Client: Which surface of the target does this nanobody cover?

Consultant: A mostly helical patch of a DUF721 domain-containing protein from Bacteroidota, where nonpolar side chains lie among charged ones beside a short loop. All structures and binding effects here are computed, not measured.

Client: The target sequence is: MAQFKRSNEQSMGEALSQWLDRYRLRQGTDNSRVLQAWDEIMGPSVARQTSRKKVENGILVIQLDSAVVRKELLMMKGKIVSSINEHVGRNAIKDVQIF

The starting nanobody, numbered sequentially rather than by an antibody scheme, is: EVQLVESGGGLVQAGGSLRLFCAASGFTLSGYYMAWLRQAPGKRREWVADILLMSIADYADSVKDRFTISRDNAKNTVSLQMNSLKPEDTAIYFCARSKYEIRRPRPGDDDSYAYWGQGTQVTVSS

The two are predicted to dock like this:
């Protein structure tokens, strides 16, 4: 009875832990795919000008060296989000911020 | 109906210049990558240049610093200025539009493009 209860509680705890690990792994994989998608979708010219990129809380954060490129891309934010999510195959980001 | 029509091809001596034009109709250029590709006789079609915005353009190594792609969204046209032409630049030049907005077509992947022009011949004599 005590061993069964302990084993059952470990099994439920293990299932929750495995679920959390899969969730975190999927998020990490999605974030990696988002960063890769930026380079692939935007091409080499933009990739070379991208000095920093990261995903925080479902937001793709981009730092660009060129103010002209940044201004032009900001006018297309919604299309960029859609293109990245279509590339990843799910809604991996909800917004893009370009500095 | 989406149409792309190339013009400006012709015969030119090596070292000369040509400017190609691509007139687009049935859609607005805004948001799409536009590309120039070329095909020499007996060879695979090769990517030359593509452009999303005036400040976002990329070139094949073989034409870098000699060719300039540009776009005019108000006139719905794309152009390719070709300088310092060489006999190996002889080919049929095609204008193409990307399949999706914002997504750059993969060089060498014709399935990345949704629409193609009929092409314009460029011949560079030595």
């Amino acid at each position: 009875m005590a061993q069964f209860k302990r084993s059952n509680e470990q099994s439920m705890g293990e299932a929750l832990s495995q679920w959390l690990d899969r969730y975190r792994l999927r998020q990490g994989t999605d974030n990696s795919r988002v960063l890769q998608a930026w380079d692939e979708i935007m091409g080499p010219s933009v990739a070379r000008q991208t000095s920093r990129k990261k995903v925080e809380n479902g937001i793709l954060v981009i730092q660009l060296d060129s103010a002209v490129v940044r201004k032009e891309l900001l006018m297309m934010k919604g299309k960029i989000v859609s293109s990245i999510n279509e590339h990843v195959g799910r809604n991996a980001i909800k917004d893009v911020q370009i500095f | 109906e989406v149409q792309l029509v190339e013009s400006g091809g012709g015969l030119v001596q090596a070292g000369g210049s040509l400017r190609l034009f691509c007139a687009a109709s049935g859609f607005t250029l805004s948001g799409y990558y536009m590309a120039w590709l070329r095909q020499a006789p007996g060879k695979r079609r090769e990517w030359v240049a593509d452009i999303l915005l005036m400040s976002i353009a990329d070139y094949a190594d073989s034409v870098k610093d000699r060719f300039t792609i540009s776009r005019d969204n108000a006139k719905n046209t794309v152009s390719l200025q070709m300088n310092s032409l060489k006999p190996e630049d002889t080919a049929i030049y095609f204008c193409a539009r990307s399949k999706y907005e914002i997504r750059r077509p993969r060089p060498g992947d014709d399935d990345s493009y949704a629409y193609w022009g009929q092409g314009t011949q460029v011949t560079v004599s030595s």

How do they meet?

Consultant: In CDR1, Tyr33 hydrogen-bonds to the backbone of target Ile41 and Met42. CDR2 reaches from target Pro44 and Ser45 across to Glu72 and Met76. CDR3 covers target Lys79, Ile80 and Ser83 and extends to Ile41. This design is our initial running best, and each variant is built on the running best and compared with it.

Client: What does Ser30Asp do?

Consultant: It is superior by the score and is carried forward. In CDR1, serine grazes target Lys79, while aspartate grazes both Lys79 and Met76. Attraction to the lysine is plausible, but such faint contacts do not establish a cause.

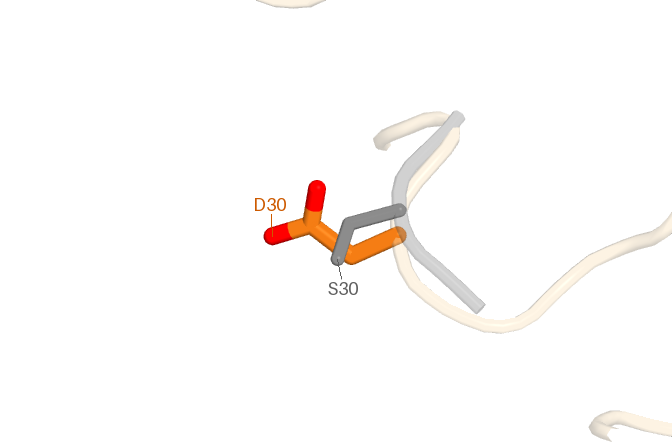
Ser30Asp, with the old side chain gray and the new one orange; target residues, blue in close-ups, are too distant to appear here. Dashes in these pictures mark polar contacts in a single prediction; some don't hold up in repeat predictions, and the text doesn't count them.

Client: And Asp58Asn, in CDR2?

Consultant: The predicted effect is strongly negative. Aspartate rests against target Pro44 and Ser45 and hydrogen-bonds to the Ser45 backbone; asparagine only skims them. Binder Tyr33 and Ile102 also lose hydrogen bonds. A negative charge may suit this spot because the start of a helix exposes backbone NH groups.

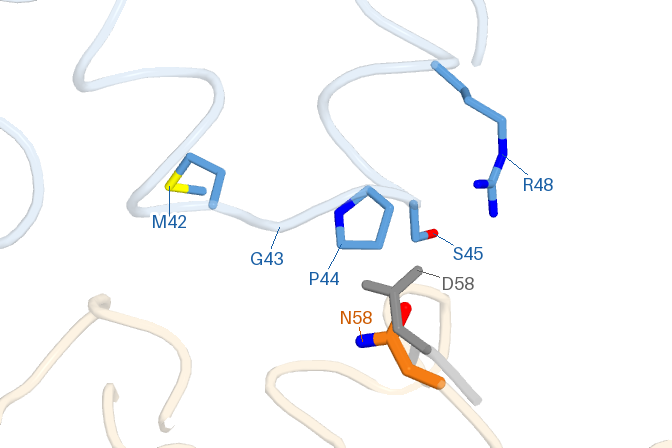
Asp58Asn beside target Pro44, Ser45 and Arg48.

Client: How about Arg103His + Arg104Lys, in CDR3?

Consultant: That variant is inferior by the score. Position 103 trades target His87 for Ile41, while Lys104 keeps the backbone hydrogen bond to target Ile41 but stops packing against it. Binder Asp58 also loses its bond to target Ser45. Neither edit can be blamed alone.

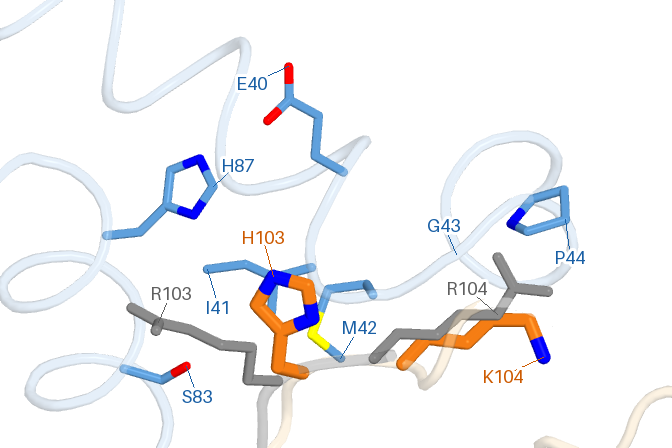
Arg103His + Arg104Lys near target Ile41, Pro44 and His87.

Client: What happens with Met54Leu + Asp58Asn + Arg103Gly?

Consultant: The predicted effect is negative. In CDR2, Leu54 turns a faint contact with target Glu72 into a backbone hydrogen bond. Asn58 keeps the bond to target Ser45 but packs only against Pro44, and Gly103 has no side chain to lay against target His87. The losses may outweigh the gain.

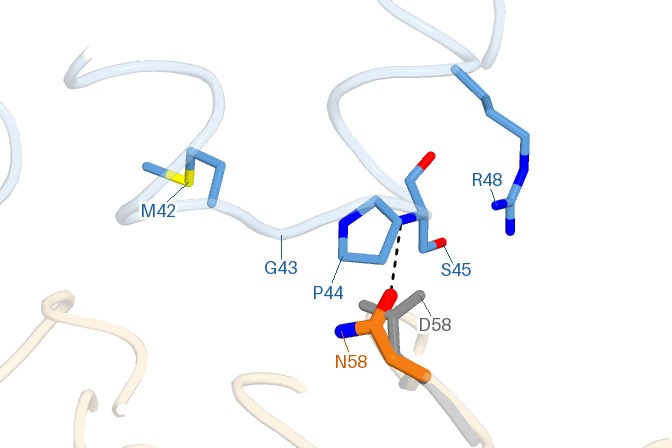
Asp58Asn from this variant, with target Pro44 and Ser45.

Client: And Asp58Asn + Arg104Thr?

Consultant: By the score, it is far inferior. Asn58 makes only glancing contact with target Pro44 and Ser45. Thr104 retains the backbone bond to target Ile41 but exchanges Pro44 for Met42. Asp58Asn alone already costs heavily, so the threonine's share is unclear.

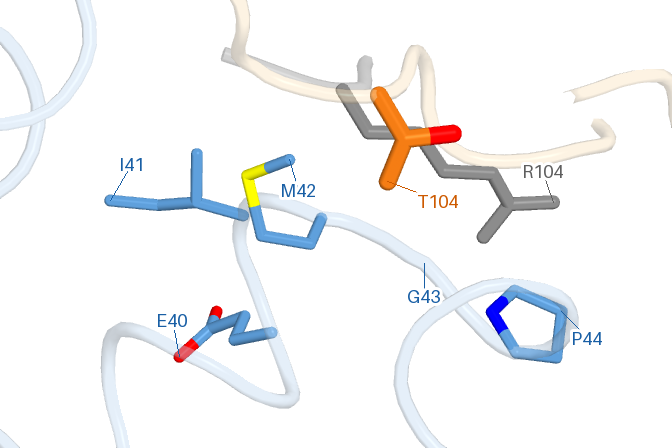
Arg104Thr alongside target Ile41, Met42 and Gly43.

Client: What about Ile102Leu, in CDR3?

Consultant: The predicted effect is large and negative. Both side chains sit against target Met76, Lys79 and Ile80, but leucine stops packing against Ser83 while keeping the backbone bond to it. Binder Arg103 and Arg104 lose packing too, suggesting that the different branching unsettles the loop in this setting.

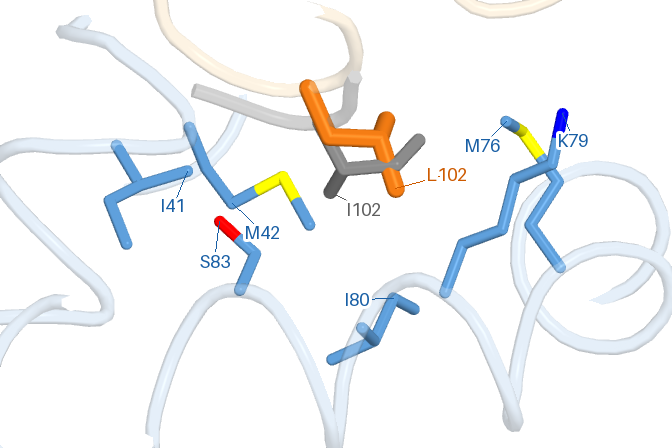
Ile102Leu among target Met76, Lys79, Ile80 and Ser83.

Client: How does Tyr33Phe + Asp58Phe fare?

Consultant: It is far inferior by the score. The edits remove the hydroxyl that bonds to the target backbone at Ile41 and Met42, and the carboxylate that does so at Ser45. The modelled complex is too uncertain to say what either phenylalanine touches.

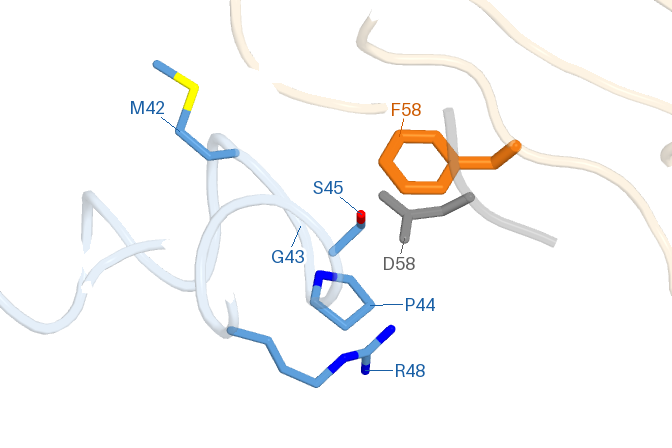
Asp58Phe with target Pro44, Ser45 and Arg48.

Client: And Tyr33Val + Ile102Pro + Arg103Gln?

Consultant: Together their predicted effect is negative. Val33 loses the tyrosine's hydrogen bonds and finds no lasting contact. Pro102 still meets target Met76, Lys79 and Ile80, but loses the Ser83 bond, perhaps because proline has no backbone NH. Gln103 only brushes target His87, where arginine packs. Any of these could contribute.

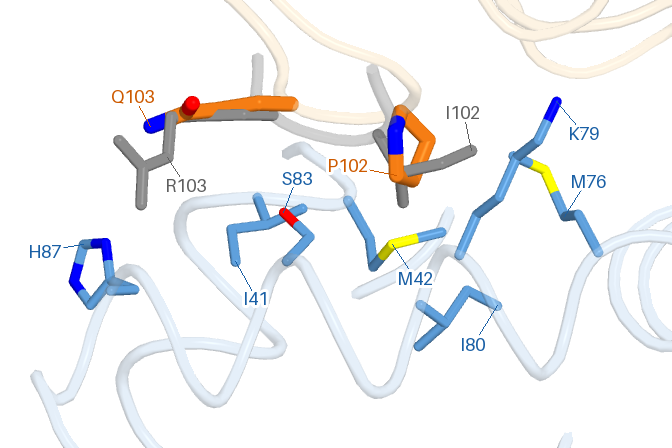
Ile102Pro + Arg103Gln near target Ile80, Ser83 and His87.

Client: What does Arg104Phe do?

Consultant: It is inferior by the score. Phenylalanine preserves the backbone bond to target Ile41 and the packing against Gly43 and Pro44, but not against Ile41. Binder Tyr33 and Ile102 lose their bonds to target Ile41 and Ser83, so the ring may disturb its surroundings.

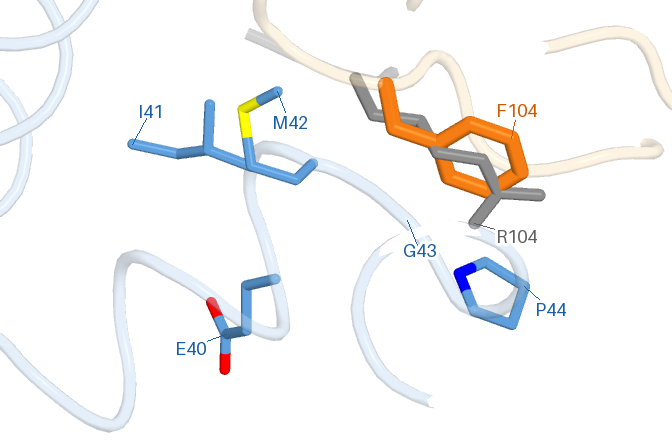
Arg104Phe beside target Ile41, Gly43 and Pro44.

Client: And Arg103Trp?

Consultant: The predicted effect is negative. Tryptophan keeps the packing against target His87, adds Ile41 and hydrogen-bonds to the Ser83 backbone. Meanwhile, the backbone bond to target Ser83 passes from binder Ile102 to Glu101. These contacts do not readily explain the decline.

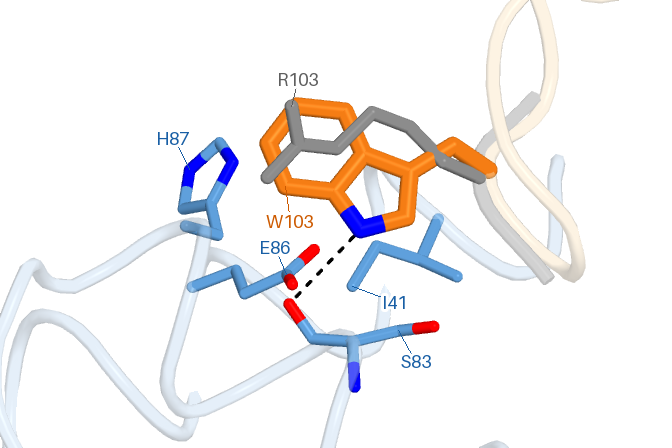
Arg103Trp with target Ile41, Ser83, Glu86 and His87.

Client: How about Ser55His + Tyr100Lys + Ile102Leu?

Consultant: This variant is superior by the score, and all three edits join the running best. In CDR2, His55 keeps serine's hydrogen bonds to target Glu72 and adds packing against Val68 and Glu72. In CDR3, Lys100 only grazes target Glu86, as tyrosine does, though its charge is complementary. Leu102 again gives up packing against target Ser83, and binder Arg104 loses its backbone bond to target Ile41. Since leucine alone is costly, the gain probably comes from one or both companions, or from the combination.

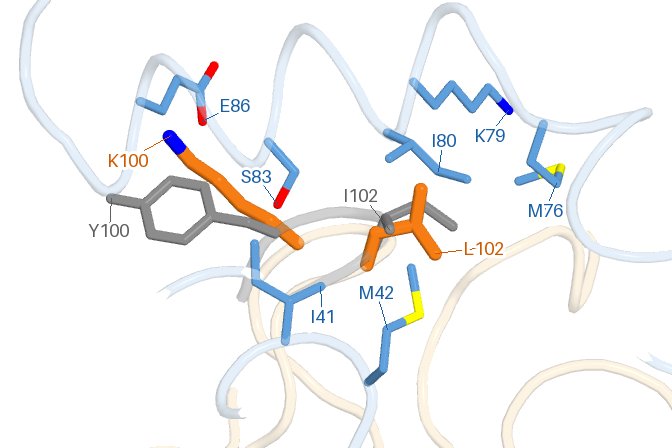
Tyr100Lys + Ile102Leu near target Met76, Ile80 and Glu86.

Client: What happens with Leu52Ile, in CDR2?

Consultant: The predicted effect is negative. Leucine lightly touches target Met42, whereas isoleucine has no persistent target contact. Side-chain shape may matter for supporting the loop, though the contacts say little.

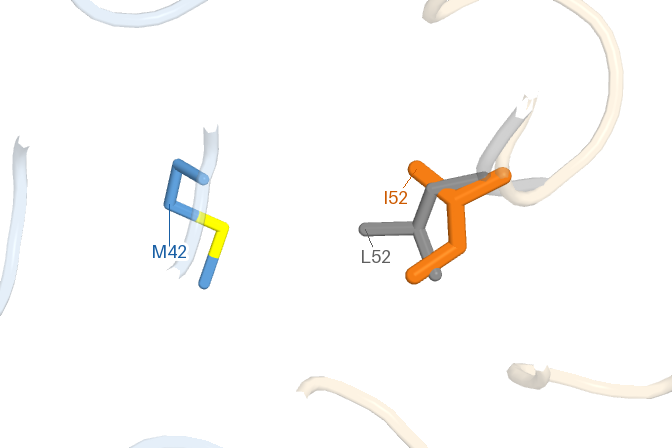
Leu52Ile and target Met42.

Client: And Glu101Met, in CDR3?

Consultant: By the score, it is inferior. Methionine still lies against target Lys79 but cannot form glutamate's salt bridge. With packing preserved, the missing charge pair is the likely cause.

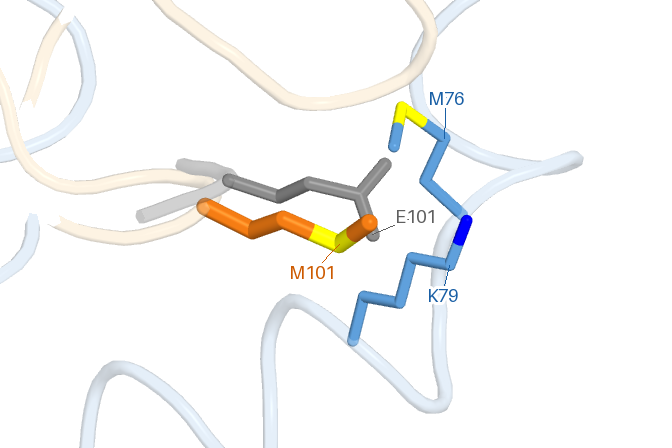
Glu101Met beside target Met76 and Lys79.

Client: What about Leu52Gln?

Consultant: The predicted effect is strongly negative. Glutamine skims target Met42 just as leucine does, and binder Arg104 even regains its backbone bond to target Ile41, so the contacts leave this unexplained. Taken with Leu52Ile, it suggests that both leucine's shape and its nonpolar character matter.

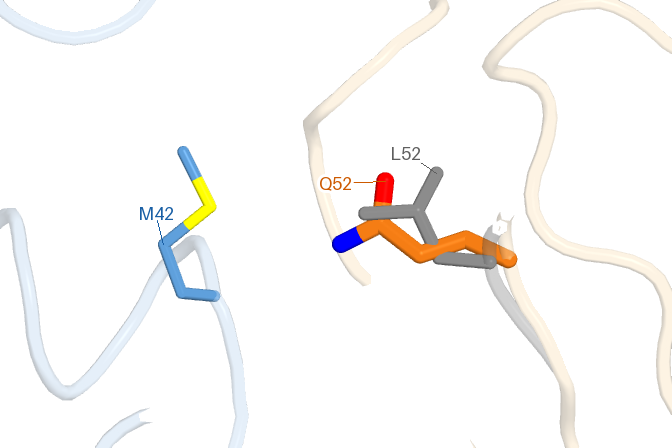
Leu52Gln near target Met42.

Client: How does Asp58Asn + Lys100Tyr fare?

Consultant: It is inferior by the score. Asn58 holds the hydrogen bond to target Ser45 but no longer packs against it, and the restored Tyr100 lacks lysine's faint contact with target Glu86. This fits a preference for Asp58, without isolating the value of Lys100.

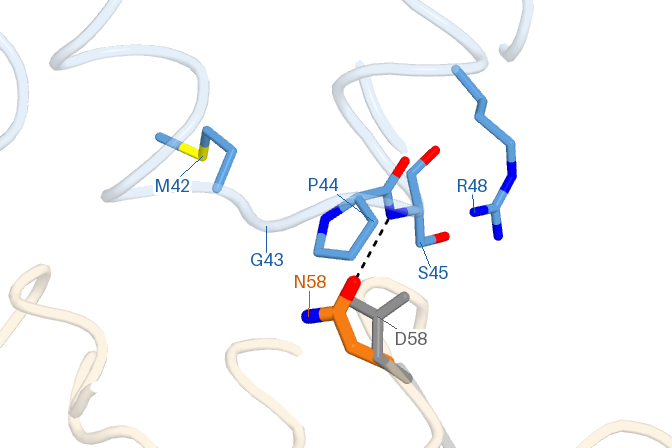
Asp58Asn next to target Gly43, Pro44 and Ser45.

Client: And Tyr33Asp + His55Tyr?

Consultant: Their predicted effect is negative. Asp33 gives up tyrosine's packing and hydrogen bond with target Ile41. Tyr55 keeps the packing against target Val68 and Glu72 and the backbone bond, but lacks histidine's side-chain bond to Glu72. Gains elsewhere, including a salt bridge from binder Asp58 to target Arg48, apparently do not compensate.

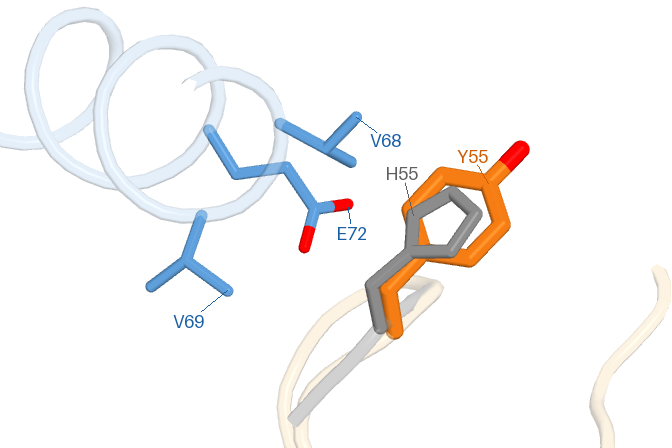
His55Tyr with target Val68, Val69 and Glu72.

Client: What does Tyr33Ile + Met54Glu do?

Consultant: The predicted effect is positive, and both edits are carried forward. Ile33 loses the contacts with target Ile41. Glu54 keeps the backbone bond to target Glu72 but brings a like charge close to it. Neither looks helpful locally, yet binder Arg104 now packs against target Glu40 and hydrogen-bonds to the backbone of Glu40 and Ile41. That rearrangement may explain the gain, though neither edit can be credited separately.

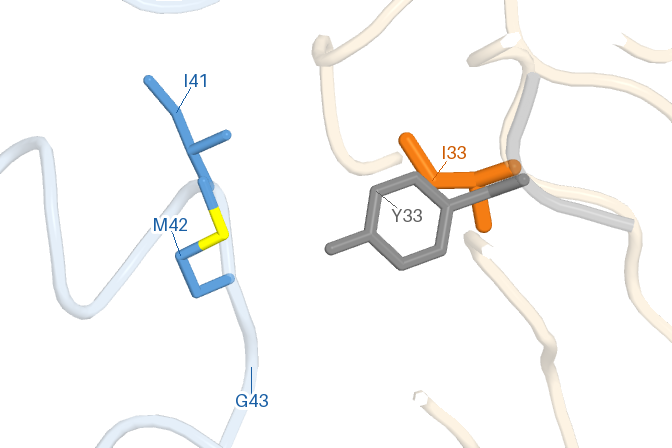
Tyr33Ile near target Ile41, Met42 and Gly43.

Client: And Leu102Phe + Arg104Gly?

Consultant: That pair is far inferior by the score. Phe102 extends its packing to target Ile41 and Met42 but loses the backbone bond to Ser83. Gly104 forfeits arginine's bonds to the target backbone from Glu40 to Met42, and binder Arg103 loses a salt bridge with target Glu86. Extra nonpolar contact seems a poor exchange for these polar links.

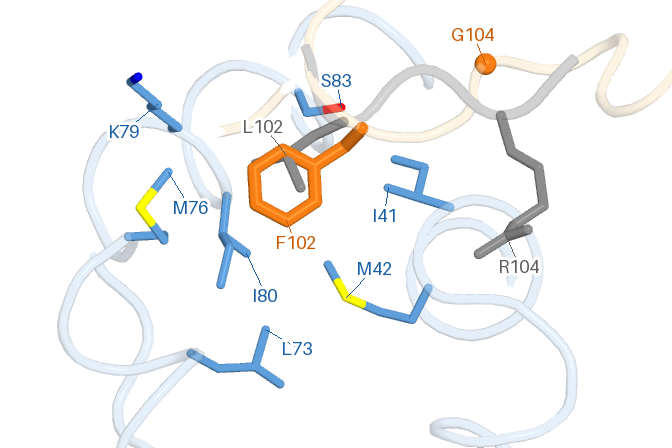
Leu102Phe + Arg104Gly with target Ile41, Met42, Met76 and Ile80.

Client: Which design is best overall?

Consultant: The one carrying Ser30Asp + Tyr33Ile + Met54Glu + Ser55His + Tyr100Lys + Ile102Leu. It is far superior to the start by the score, and its interface is predicted with confidence. Its sequence is: EVQLVESGGGLVQAGGSLRLFCAASGFTLDGYIMAWLRQAPGKRREWVADILLEHIADYADSVKDRFTISRDNAKNTVSLQMNSLKPEDTAIYFCARSKKELRRPRPGDDDSYAYWGQGTQVTVSS

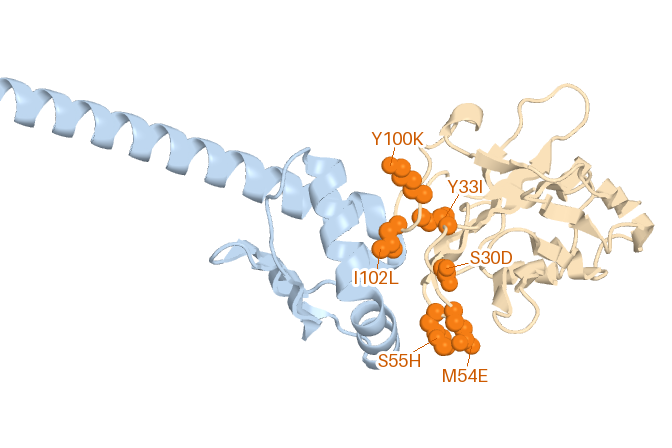
The whole final complex, with the target pale blue, the binder pale orange and side chains that differ from the start as orange spheres.

Client: So what does this target want from a binder?

Consultant: The predictions favor nonpolar packing bordered by specific polar contacts. In CDR2, that means aspartate at 58 against target Pro44 and Ser45, and leucine at 52. His55 offers both packing and hydrogen bonding at target Glu72, though it is never tested alone. Ile56, never varied, covers target Val46, Val69 and Leu73.

In CDR3, they favor a negative charge at 101 for target Lys79, and an aliphatic side chain at 102 against target Met76 and Ile80, where leucine does well only alongside other edits. Lys100 and Arg103 pair with target Glu86 in the final model, while Arg104 bonds to the target backbone from Glu40 to Met42.

The predictions argue against neutralizing binder Asp58 or Glu101 and against replacing Leu52, Arg103 or Arg104, even with aromatic rings at the arginine positions. Tyr33 can give way to isoleucine, at least alongside Glu54, so each contact is best judged within the whole interface.